# Refining an antibody against a helix-turn-helix protein

The antibody Fv in this study covered a compact surface of an HTH cro/C1-type domain-containing protein. That surface comprised a helical stretch rich in charged side chains, a serine-bearing loop leading into it, and a few hydrophobic residues around the rim.

Target sequence, possibly one domain of the full protein: MVRQPLTPSDHARGERLGEALRQARGDRSMVQVATAAGISVETLRKIERGRIPTPAFFTVAALADAVGLSLDALCRNLDEPRQAGAA

Starting antibody: VH: QVQLQQSGPELEKPGASVKISCKASGYTFTDYAINWVKQSHGKSLEWIGLIVSGDGAASYNQKFRGKATLTVDKSSSTAYMDLLSLTSEDSAVYFCARTDEDDDPSNYWGSGTPVTVSS VL: DIELTQSPAIMSASPGEKVTMTCSASSSVDFMHWYQQKSGTSPKRWIYDTSDLESGVPGRFSGSGSGNSYSLTISSVEAEDDATYYCQQAYSNPPTFGSGTKVEIK

This is the structural model for those sequences.
Amino acid sequence: MVRQPLTPSDHARGERLGEALRQARGDRSMVQVATAAGISVETLRKIERGRIPTPAFFTVAALADAVGLSLDALCRNLDEPRQAGAA
Amino acid sequence: QVQLQQSGPELEKPGASVKISCKASGYTFTDYAINWVKQSHGKSLEWIGLIVSGDGAASYNQKFRGKATLTVDKSSSTAYMDLLSLTSEDSAVYFCARTDEDDDPSNYWGSGTPVTVSS
Amino acid sequence: DIELTQSPAIMSASPGEKVTMTCSASSSVDFMHWYQQKSGTSPKRWIYDTSDLESGVPGRFSGSGSGNSYSLTISSVEAEDDATYYCQQAYSNPPTFGSGTKVEIK
């Protein structure tokens, strides 16, 4: 069975996810973060760059934990950007 | 040109240690990781581990923890792998490889270092 | 560890024939790499990210698949394709390789 193709919105969301994770990781070692999440360094790099735009939930959860980012905050960053002043 | 030049063949006795080098040229060494791969005669490839050249952080296949140690020398752009307590099971060709980092999909391998452990 | 099972282990083909080899993963992965190795040489990555050809790889090669099942196809083999082909998953630690498919061109 073939999965449906990802939409441009899915790819844009994946890029936002990856950027948020990369920023939160900061100067922390890619080796340490990838190991904590149970994925390879290659996979972590792909996620950070939006090349894997829909990672498994438990992978995202483990990455967020490894970089000190709450899932609630991460999910809010994945929503459509809020207009200035909406806050 | 990107090149990974590996040290020459090794012949060792059981219980000895060996240090294999992988000298990189043609690119910025600290921007990439170096992977190490074992190929036993007539067998498939086994990933040993990688080392991120910029910060020296290494990740290991658990099968090789305690057997292999990965290090880098940034000043000479050289990665090293130490194999400890050699047995005949360690006889193989060992490759270093630079694989994808950032948006560079290129993949470069050294020519391999044969290690023979006499039994 | 994710185990990769390649099939067939060995195949023969005549120039011009289409060949297809498969790689089965014990757990789902998001991408697969393929390596070509000729006797006495280092492996060369041949197809990356499931379907992208490395620079210089002839267009007769293609890769496809998802999840647990991946394949490499040569649409019309040539003598230079005589080699062993390994799949590799680099999605999960540790990265692992299949046992290889040896292609012999008659």
């Amino acid at each position: 069975m073939v999965r449906q193709p990802l939409t441009p919105s899915d790819h844009a969301r994946g890029e936002r996810l990856g950027e948020a994770l990369r920023q939160a990781r900061g100067d922390r070692s890619m080796v340490q973060v990838a190991t904590a999440a149970g994925i390879s360094v290659e996979t972590l790099r792909k996620i950070e760059r939006g090349r894997i735009p829909t990672p498994a939930f438990f992978t995202v959860a483990a990455l967020a934990d490894a970089v000190g980012l709450s899932l609630d905050a991460l999910c809010r960053n994945l929503d459509e950007p809020r207009q200035a002043g909406a806050a | 040109q990107v090149q990974l030049q590996q040290s020459g063949p090794e012949l060792e006795k059981p219980g000895a240690s060996v240090k294999i080098s992988c000298k990189a040229s043609g690119y910025t060494f600290t921007d990439y990781a170096i992977n190490w791969v074992k190929q036993s005669h007539g067998k498939s490839l086994e990933w040993i581990g990688l080392i991120v050249s910029g910060d020296g952080a290494a990740s290991y296949n658990q099968k090789f923890r305690g057997k292999a140690t990965l290090t880098v020398d940034k000043s000479s752009s050289t990665a090293y792998m130490d194999l400890l307590s050699l047995t005949s099971e360690d006889s193989a060709v060992y490759f270093c490889a630079r694989t994808d980092e950032d948006d560079d999909p290129s993949n470069y391998w050294g020519s391999g270092t044969p290690v023979t452990v006499s039994s | 560890d994710i185990e990769l099972t390649q099939s067939p282990a060995i195949m023969s083909a005549s120039p011009g024939e289409k060949v297809t080899m498969t790689c089965s993963a014990s757990s789902s992965v998001d991408f697969m790499h393929w390596y070509q190795q000729k006797s006495g040489t280092s492996p060369k990555r041949w197809i990356y990210d499931t379907s992208d050809l490395e620079s210089g790889v002839p267009g007769r090669f293609s890769g496809s698949g998802s999840g647990n099942s991946y394949s490499l196809t040569i649409s019309s083999v040539e003598a230079e394709d005589d080699a062993t082909y390994y799949c590799q998953q680099a999605y999960s630690n540790p990265p692992t390789f299949g046992s290889g498919t040896k292609v012999e061109i008659k």

All structures and outcomes here came from a structural model and are plausible but untested predictions. Numbering runs sequentially along each chain, rather than by an antibody scheme. Antibody residues are marked VH or VL, and unmarked residues belong to the target.

At the start, CDR-H2 rested on Val31 and Val41, while CDR-H3 formed salt bridges with Arg45, Arg49 and Arg51. CDR-L1 and CDR-L2 met Glu42, Lys46 and Ile52, and the CDR-L3 backbone hydrogen-bonded to Ser40 and Thr43. Each candidate was built on the running best, initially this antibody, and compared with it.

## The arginine patch and the rim

The first candidate carried VH Glu101Asp in CDR-H3, where the glutamate had packed against Arg45 and formed a salt bridge with it. The prediction was no change from the running best. The shorter aspartate lost those contacts and only grazed Arg49, suggesting that this particular bridge was dispensable.

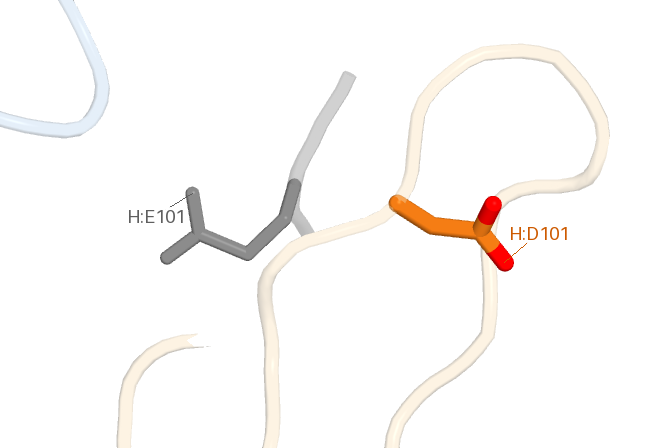
VH Glu101Asp with the old binder laid onto the new pose and no target residue near enough to draw; close-ups show old side chains in gray, new ones in orange and target residues in blue. These views use one predicted model apiece and draw its polar contacts as dashes; some don't hold up in repeat predictions, and the text doesn't count them.

VH Ala58Val enlarged a CDR-H2 residue that brushed Val31. Swapped into the running best, it did not alter predicted binding. The valine made equally faint contact, so its extra bulk apparently found nothing to fill.

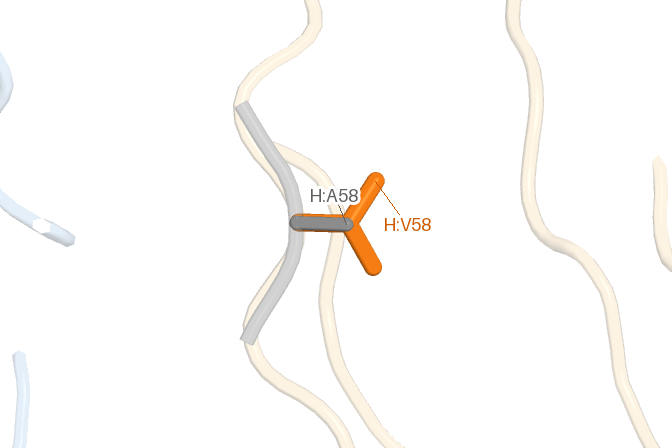
VH Ala58Val, with no target residue near enough to draw.

VL Ser92Met replaced a CDR-L3 serine that lightly touched Gly38, Ile39, Ser40 and Thr43. With it in place, predicted binding rose, and this candidate became the running best. Methionine skimmed only Gly38, Ile39 and Ser40. A flexible, nonpolar side chain might suit that loop, but such faint contacts did not explain the gain.

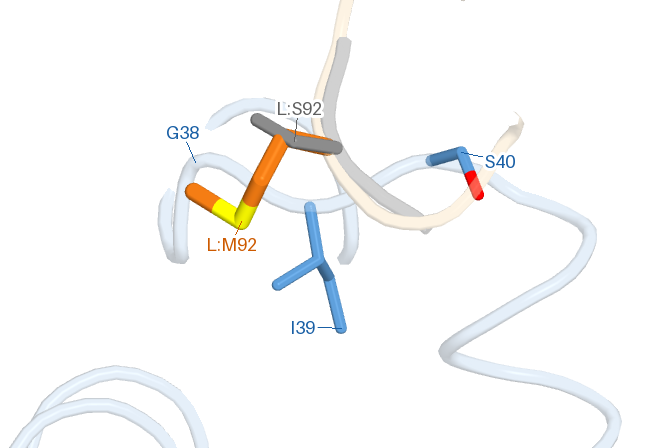
VL Ser92Met beside Gly38, Ile39 and Ser40.

## CDR-H3 and the loops around it

VH Glu101Asp was tried on this new background, where the glutamate only grazed Arg45. The computed consequence for complex formation was negligible. Aspartate formed a salt bridge with Arg49, while VH Asp103 lost its bridge to Arg51, so one ion pair may simply have replaced another.

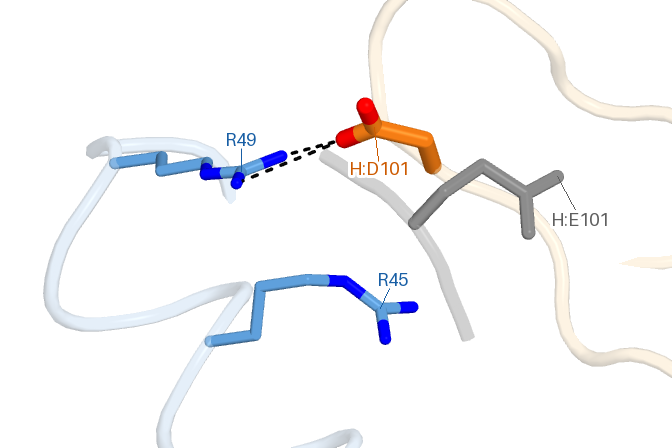
VH Glu101Asp with Arg45 and Arg49.

The next candidate combined VH Thr99Asp in CDR-H3 with VL Pro95Leu in CDR-L3. Neither original residue had made steady contact with the target. The pair was a predicted improvement, and both changes joined VL Met92 in the running best. VH Asp99 formed a salt bridge with Arg45, despite lying near the like charge of Glu42, and VL Leu95 brushed Ser40. The bridge was a plausible cause, but replacing a proline can also relax a loop, and neither change was tested alone.

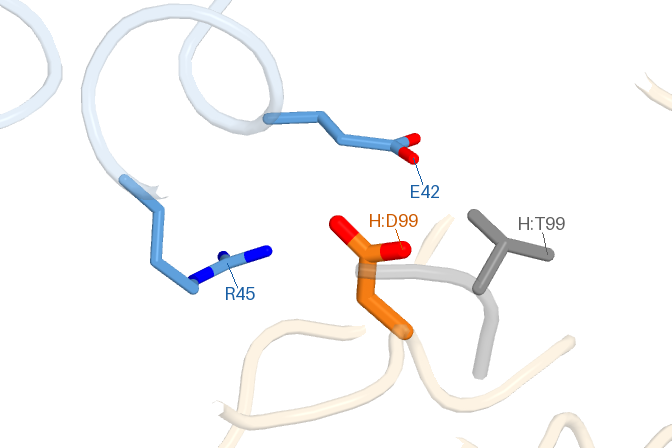
VH Thr99Asp with Glu42 and Arg45.

VH Ser59Ala removed a hydroxyl from a CDR-H2 residue in glancing contact with Val31. The change did not alter modelled binding. Alanine touched Val31 just as lightly, implying that the hydroxyl had contributed little.

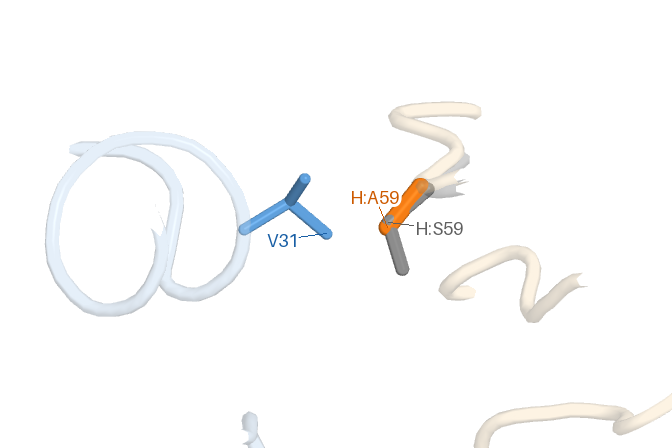
VH Ser59Ala beside Val31.

VH Val52Ser and VH Glu101Asp came together. The CDR-H2 valine had skimmed Val31, and the glutamate by now bridged both Arg45 and Arg49. With both changes in place, predicted binding stayed level. The serine still skimmed Val31, and the aspartate kept only the Arg49 bridge. Elsewhere, VH Asp55 gained a hydrogen bond to Ser29, VH Asp102 a salt bridge with Lys46, and VH Asp103 one with Arg49. The acidic loop seemed able to redistribute its partners without net benefit.

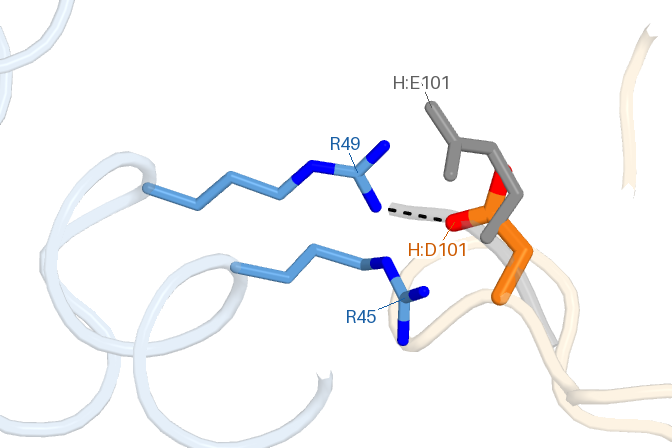
VH Glu101Asp with Arg45 and Arg49.

Another candidate paired VH Asp99Arg with VL Ala90Lys. The aspartate had bridged Arg45 while sitting near Glu42, and the CDR-L3 alanine had hydrogen-bonded through its backbone to Ser40 and Thr43. The computed consequence was a large loss of binding. VH Arg99 put positive charge beside Arg45, and VH Asp102 stopped packing on Arg49. VL Lys90 kept the backbone bonds, packed on Glu42 and formed a salt bridge with it. Turning attraction into repulsion at Arg45 was a likely cause, although crowding by the lysine could not be excluded.

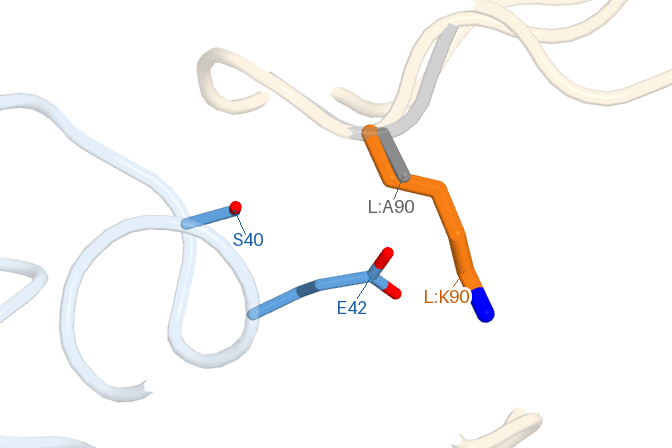
VL Ala90Lys with Ser40 and Glu42.

## The margins of CDR-H2 and the light chain

VH Ser53Pro altered a CDR-H2 position with no steady target contact. The model indicated no change from the running best. Proline made no steady contact either, and the loop apparently tolerated its stiffer backbone.

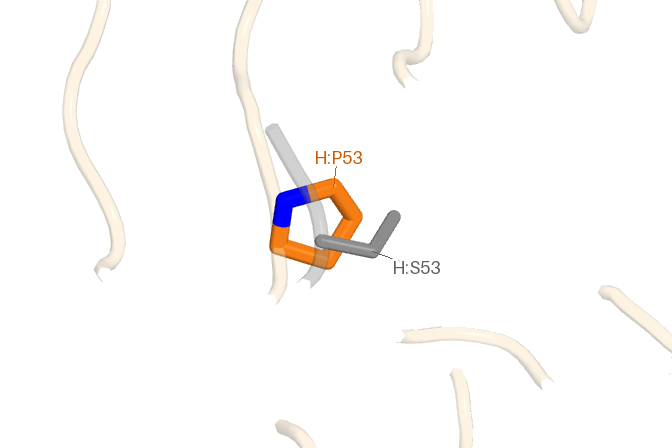
VH Ser53Pro, with no target residue near enough to draw.

VL Asn93Thr replaced a CDR-L3 asparagine packed against Ser40. Swapped in, it left expected binding unaltered. Threonine packed on the same residue, suggesting that either small polar side chain could do the job.

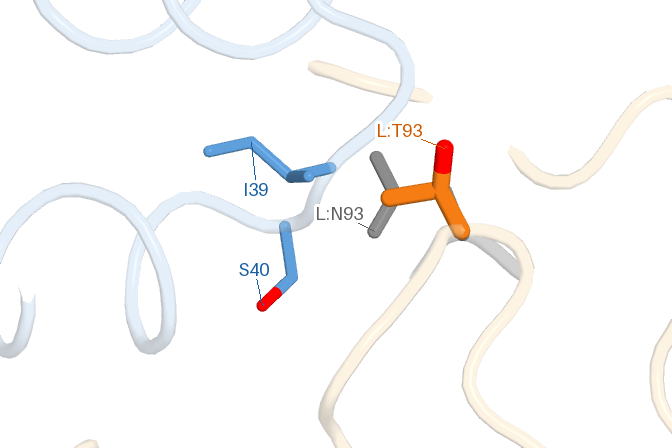
VL Asn93Thr with Ile39 and Ser40.

VL Asp30Tyr was combined with the reversion VL Met92Ser. The CDR-L1 aspartate had brushed Ile52, and the methionine had brushed Gly38, Ile39 and Ser40. Predicted binding stayed level, so the running best kept its aspartate and methionine. Tyrosine lightly touched Ile52 and Ala56, while serine retained the methionine's faint contacts. The tyrosine might have offset the loss of methionine, or methionine might have mattered less on this background.

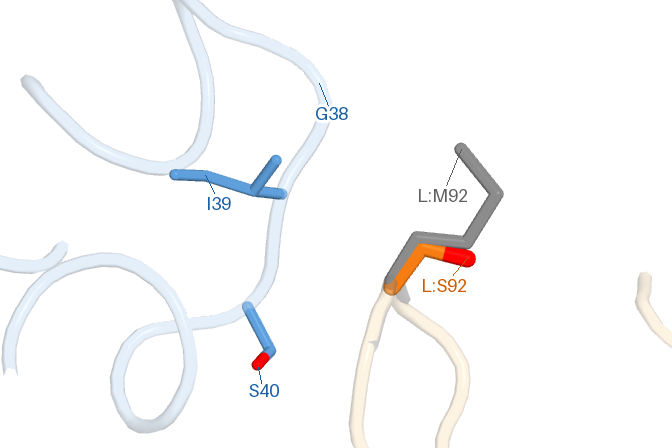
VL Met92Ser beside Gly38, Ile39 and Ser40.

## The charged helix around Lys46 and Arg45

VL Asp49Gln neutralized a CDR-L2 residue that formed a salt bridge with Lys46 and lay close to Glu42. The modelled consequence was a loss of binding. Glutamine packed on Lys46 and hydrogen-bonded to the Arg51 backbone, but the salt bridge was gone, and VH Asp102 lost both its packing and its bridge with Arg49. The new contacts apparently could not replace what the short, charged side chain had supplied.

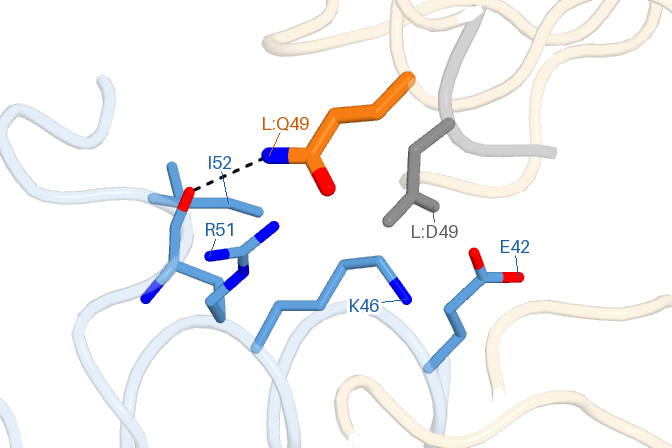
VL Asp49Gln with Glu42, Lys46, Arg51 and Ile52.

VH Ala58His was then paired with VL Asp49Glu. The alanine had grazed Val31, and the aspartate had bridged Lys46 near Glu42. The prediction was a regression from the running best. Histidine still only grazed Val31, while glutamate packed on Lys46 and preserved the salt bridge, so the contacts offered no clear explanation. Since glutamine and glutamate are both longer than aspartate, length may have mattered at VL 49, but the histidine could also have been responsible.

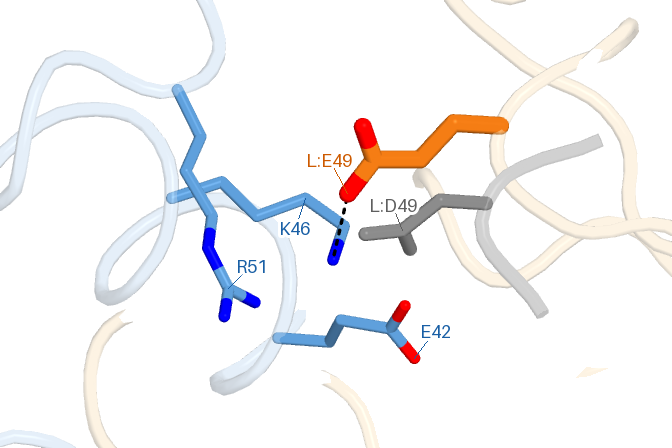
VL Asp49Glu with Glu42, Lys46 and Arg51.

VH Asp100Ser removed a CDR-H3 charge near Glu42, at a residue that shared a backbone hydrogen bond with Arg45. The change did not alter computed binding. Serine made only faint contact with Arg45, so relief from repulsion may have balanced the lost bond.

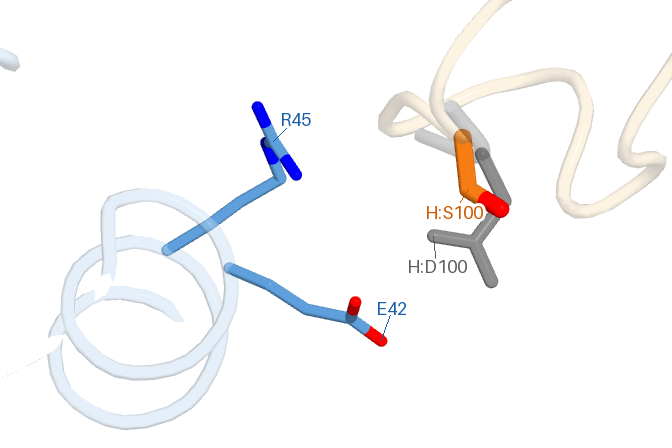
VH Asp100Ser with Glu42 and Arg45.

VH Asp99Asn was combined with VL Phe31Asn. The aspartate had bridged Arg45 near Glu42, and the CDR-L1 phenylalanine had packed against Glu42, Lys46 and Ile52. With both changes in place, predicted binding fell sharply. Neither asparagine made steady contact. VH Asp100 also moved away from Glu42 and lost its hydrogen bond to Arg45, and VH Glu101 lost its Arg45 bridge. Removing a charge and a broad aromatic surface together probably loosened the interface, though their shares could not be separated.

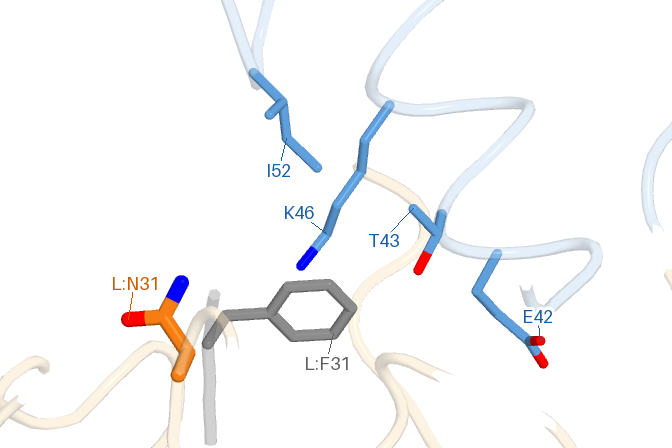
VL Phe31Asn with Glu42, Thr43, Lys46 and Ile52.

## The whole interface

The best design overall carried VL Ser92Met, VH Thr99Asp and VL Pro95Leu. It was predicted to bind better than the starting antibody, and its interface was modelled with moderate confidence.

Its sequence: VH: QVQLQQSGPELEKPGASVKISCKASGYTFTDYAINWVKQSHGKSLEWIGLIVSGDGAASYNQKFRGKATLTVDKSSSTAYMDLLSLTSEDSAVYFCARDDEDDDPSNYWGSGTPVTVSS VL: DIELTQSPAIMSASPGEKVTMTCSASSSVDFMHWYQQKSGTSPKRWIYDTSDLESGVPGRFSGSGSGNSYSLTISSVEAEDDATYYCQQAYMNPLTFGSGTKVEIK

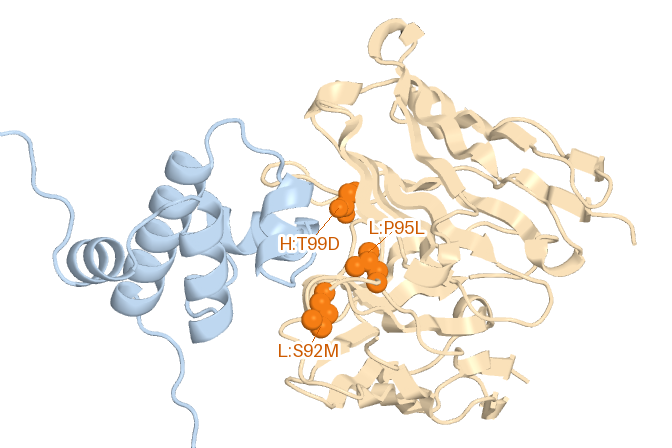
The final complex, with the target in pale blue, the antibody in pale orange and side chains that differ from the start as orange spheres.

The predictions favored an acidic CDR-H3 facing Arg45, Arg49 and Arg51, with aspartate at VH 99, aspartate at VH 102 bridging Arg49 and Arg51, and either acid at VH 101. In the light chain, they favored a short acid at VL 49 for Lys46 and an aromatic ring at VL 31 across Glu42, Lys46 and Ile52. Methionine at VL 92 helped for unclear reasons, and leucine at VL 95 was supported only alongside VH Asp99.

Other contacts held from start to finish, although their importance was not isolated. VL His33 hydrogen-bonded to Glu42, the backbone of VL Ala90 and VL Tyr91 engaged Ser40 and Thr43, and the nonpolar VH Leu50 and VH Ala57 covered Val41 and Val31.

Changes along the CDR-H2 margin brought no predicted gain. The models argued against neutralizing or lengthening VL Asp49, removing or reversing the charge at VH 99, shrinking VL Phe31 and placing lysine at VL 90. Of those warnings, only glutamine at VL 49 was tested on its own.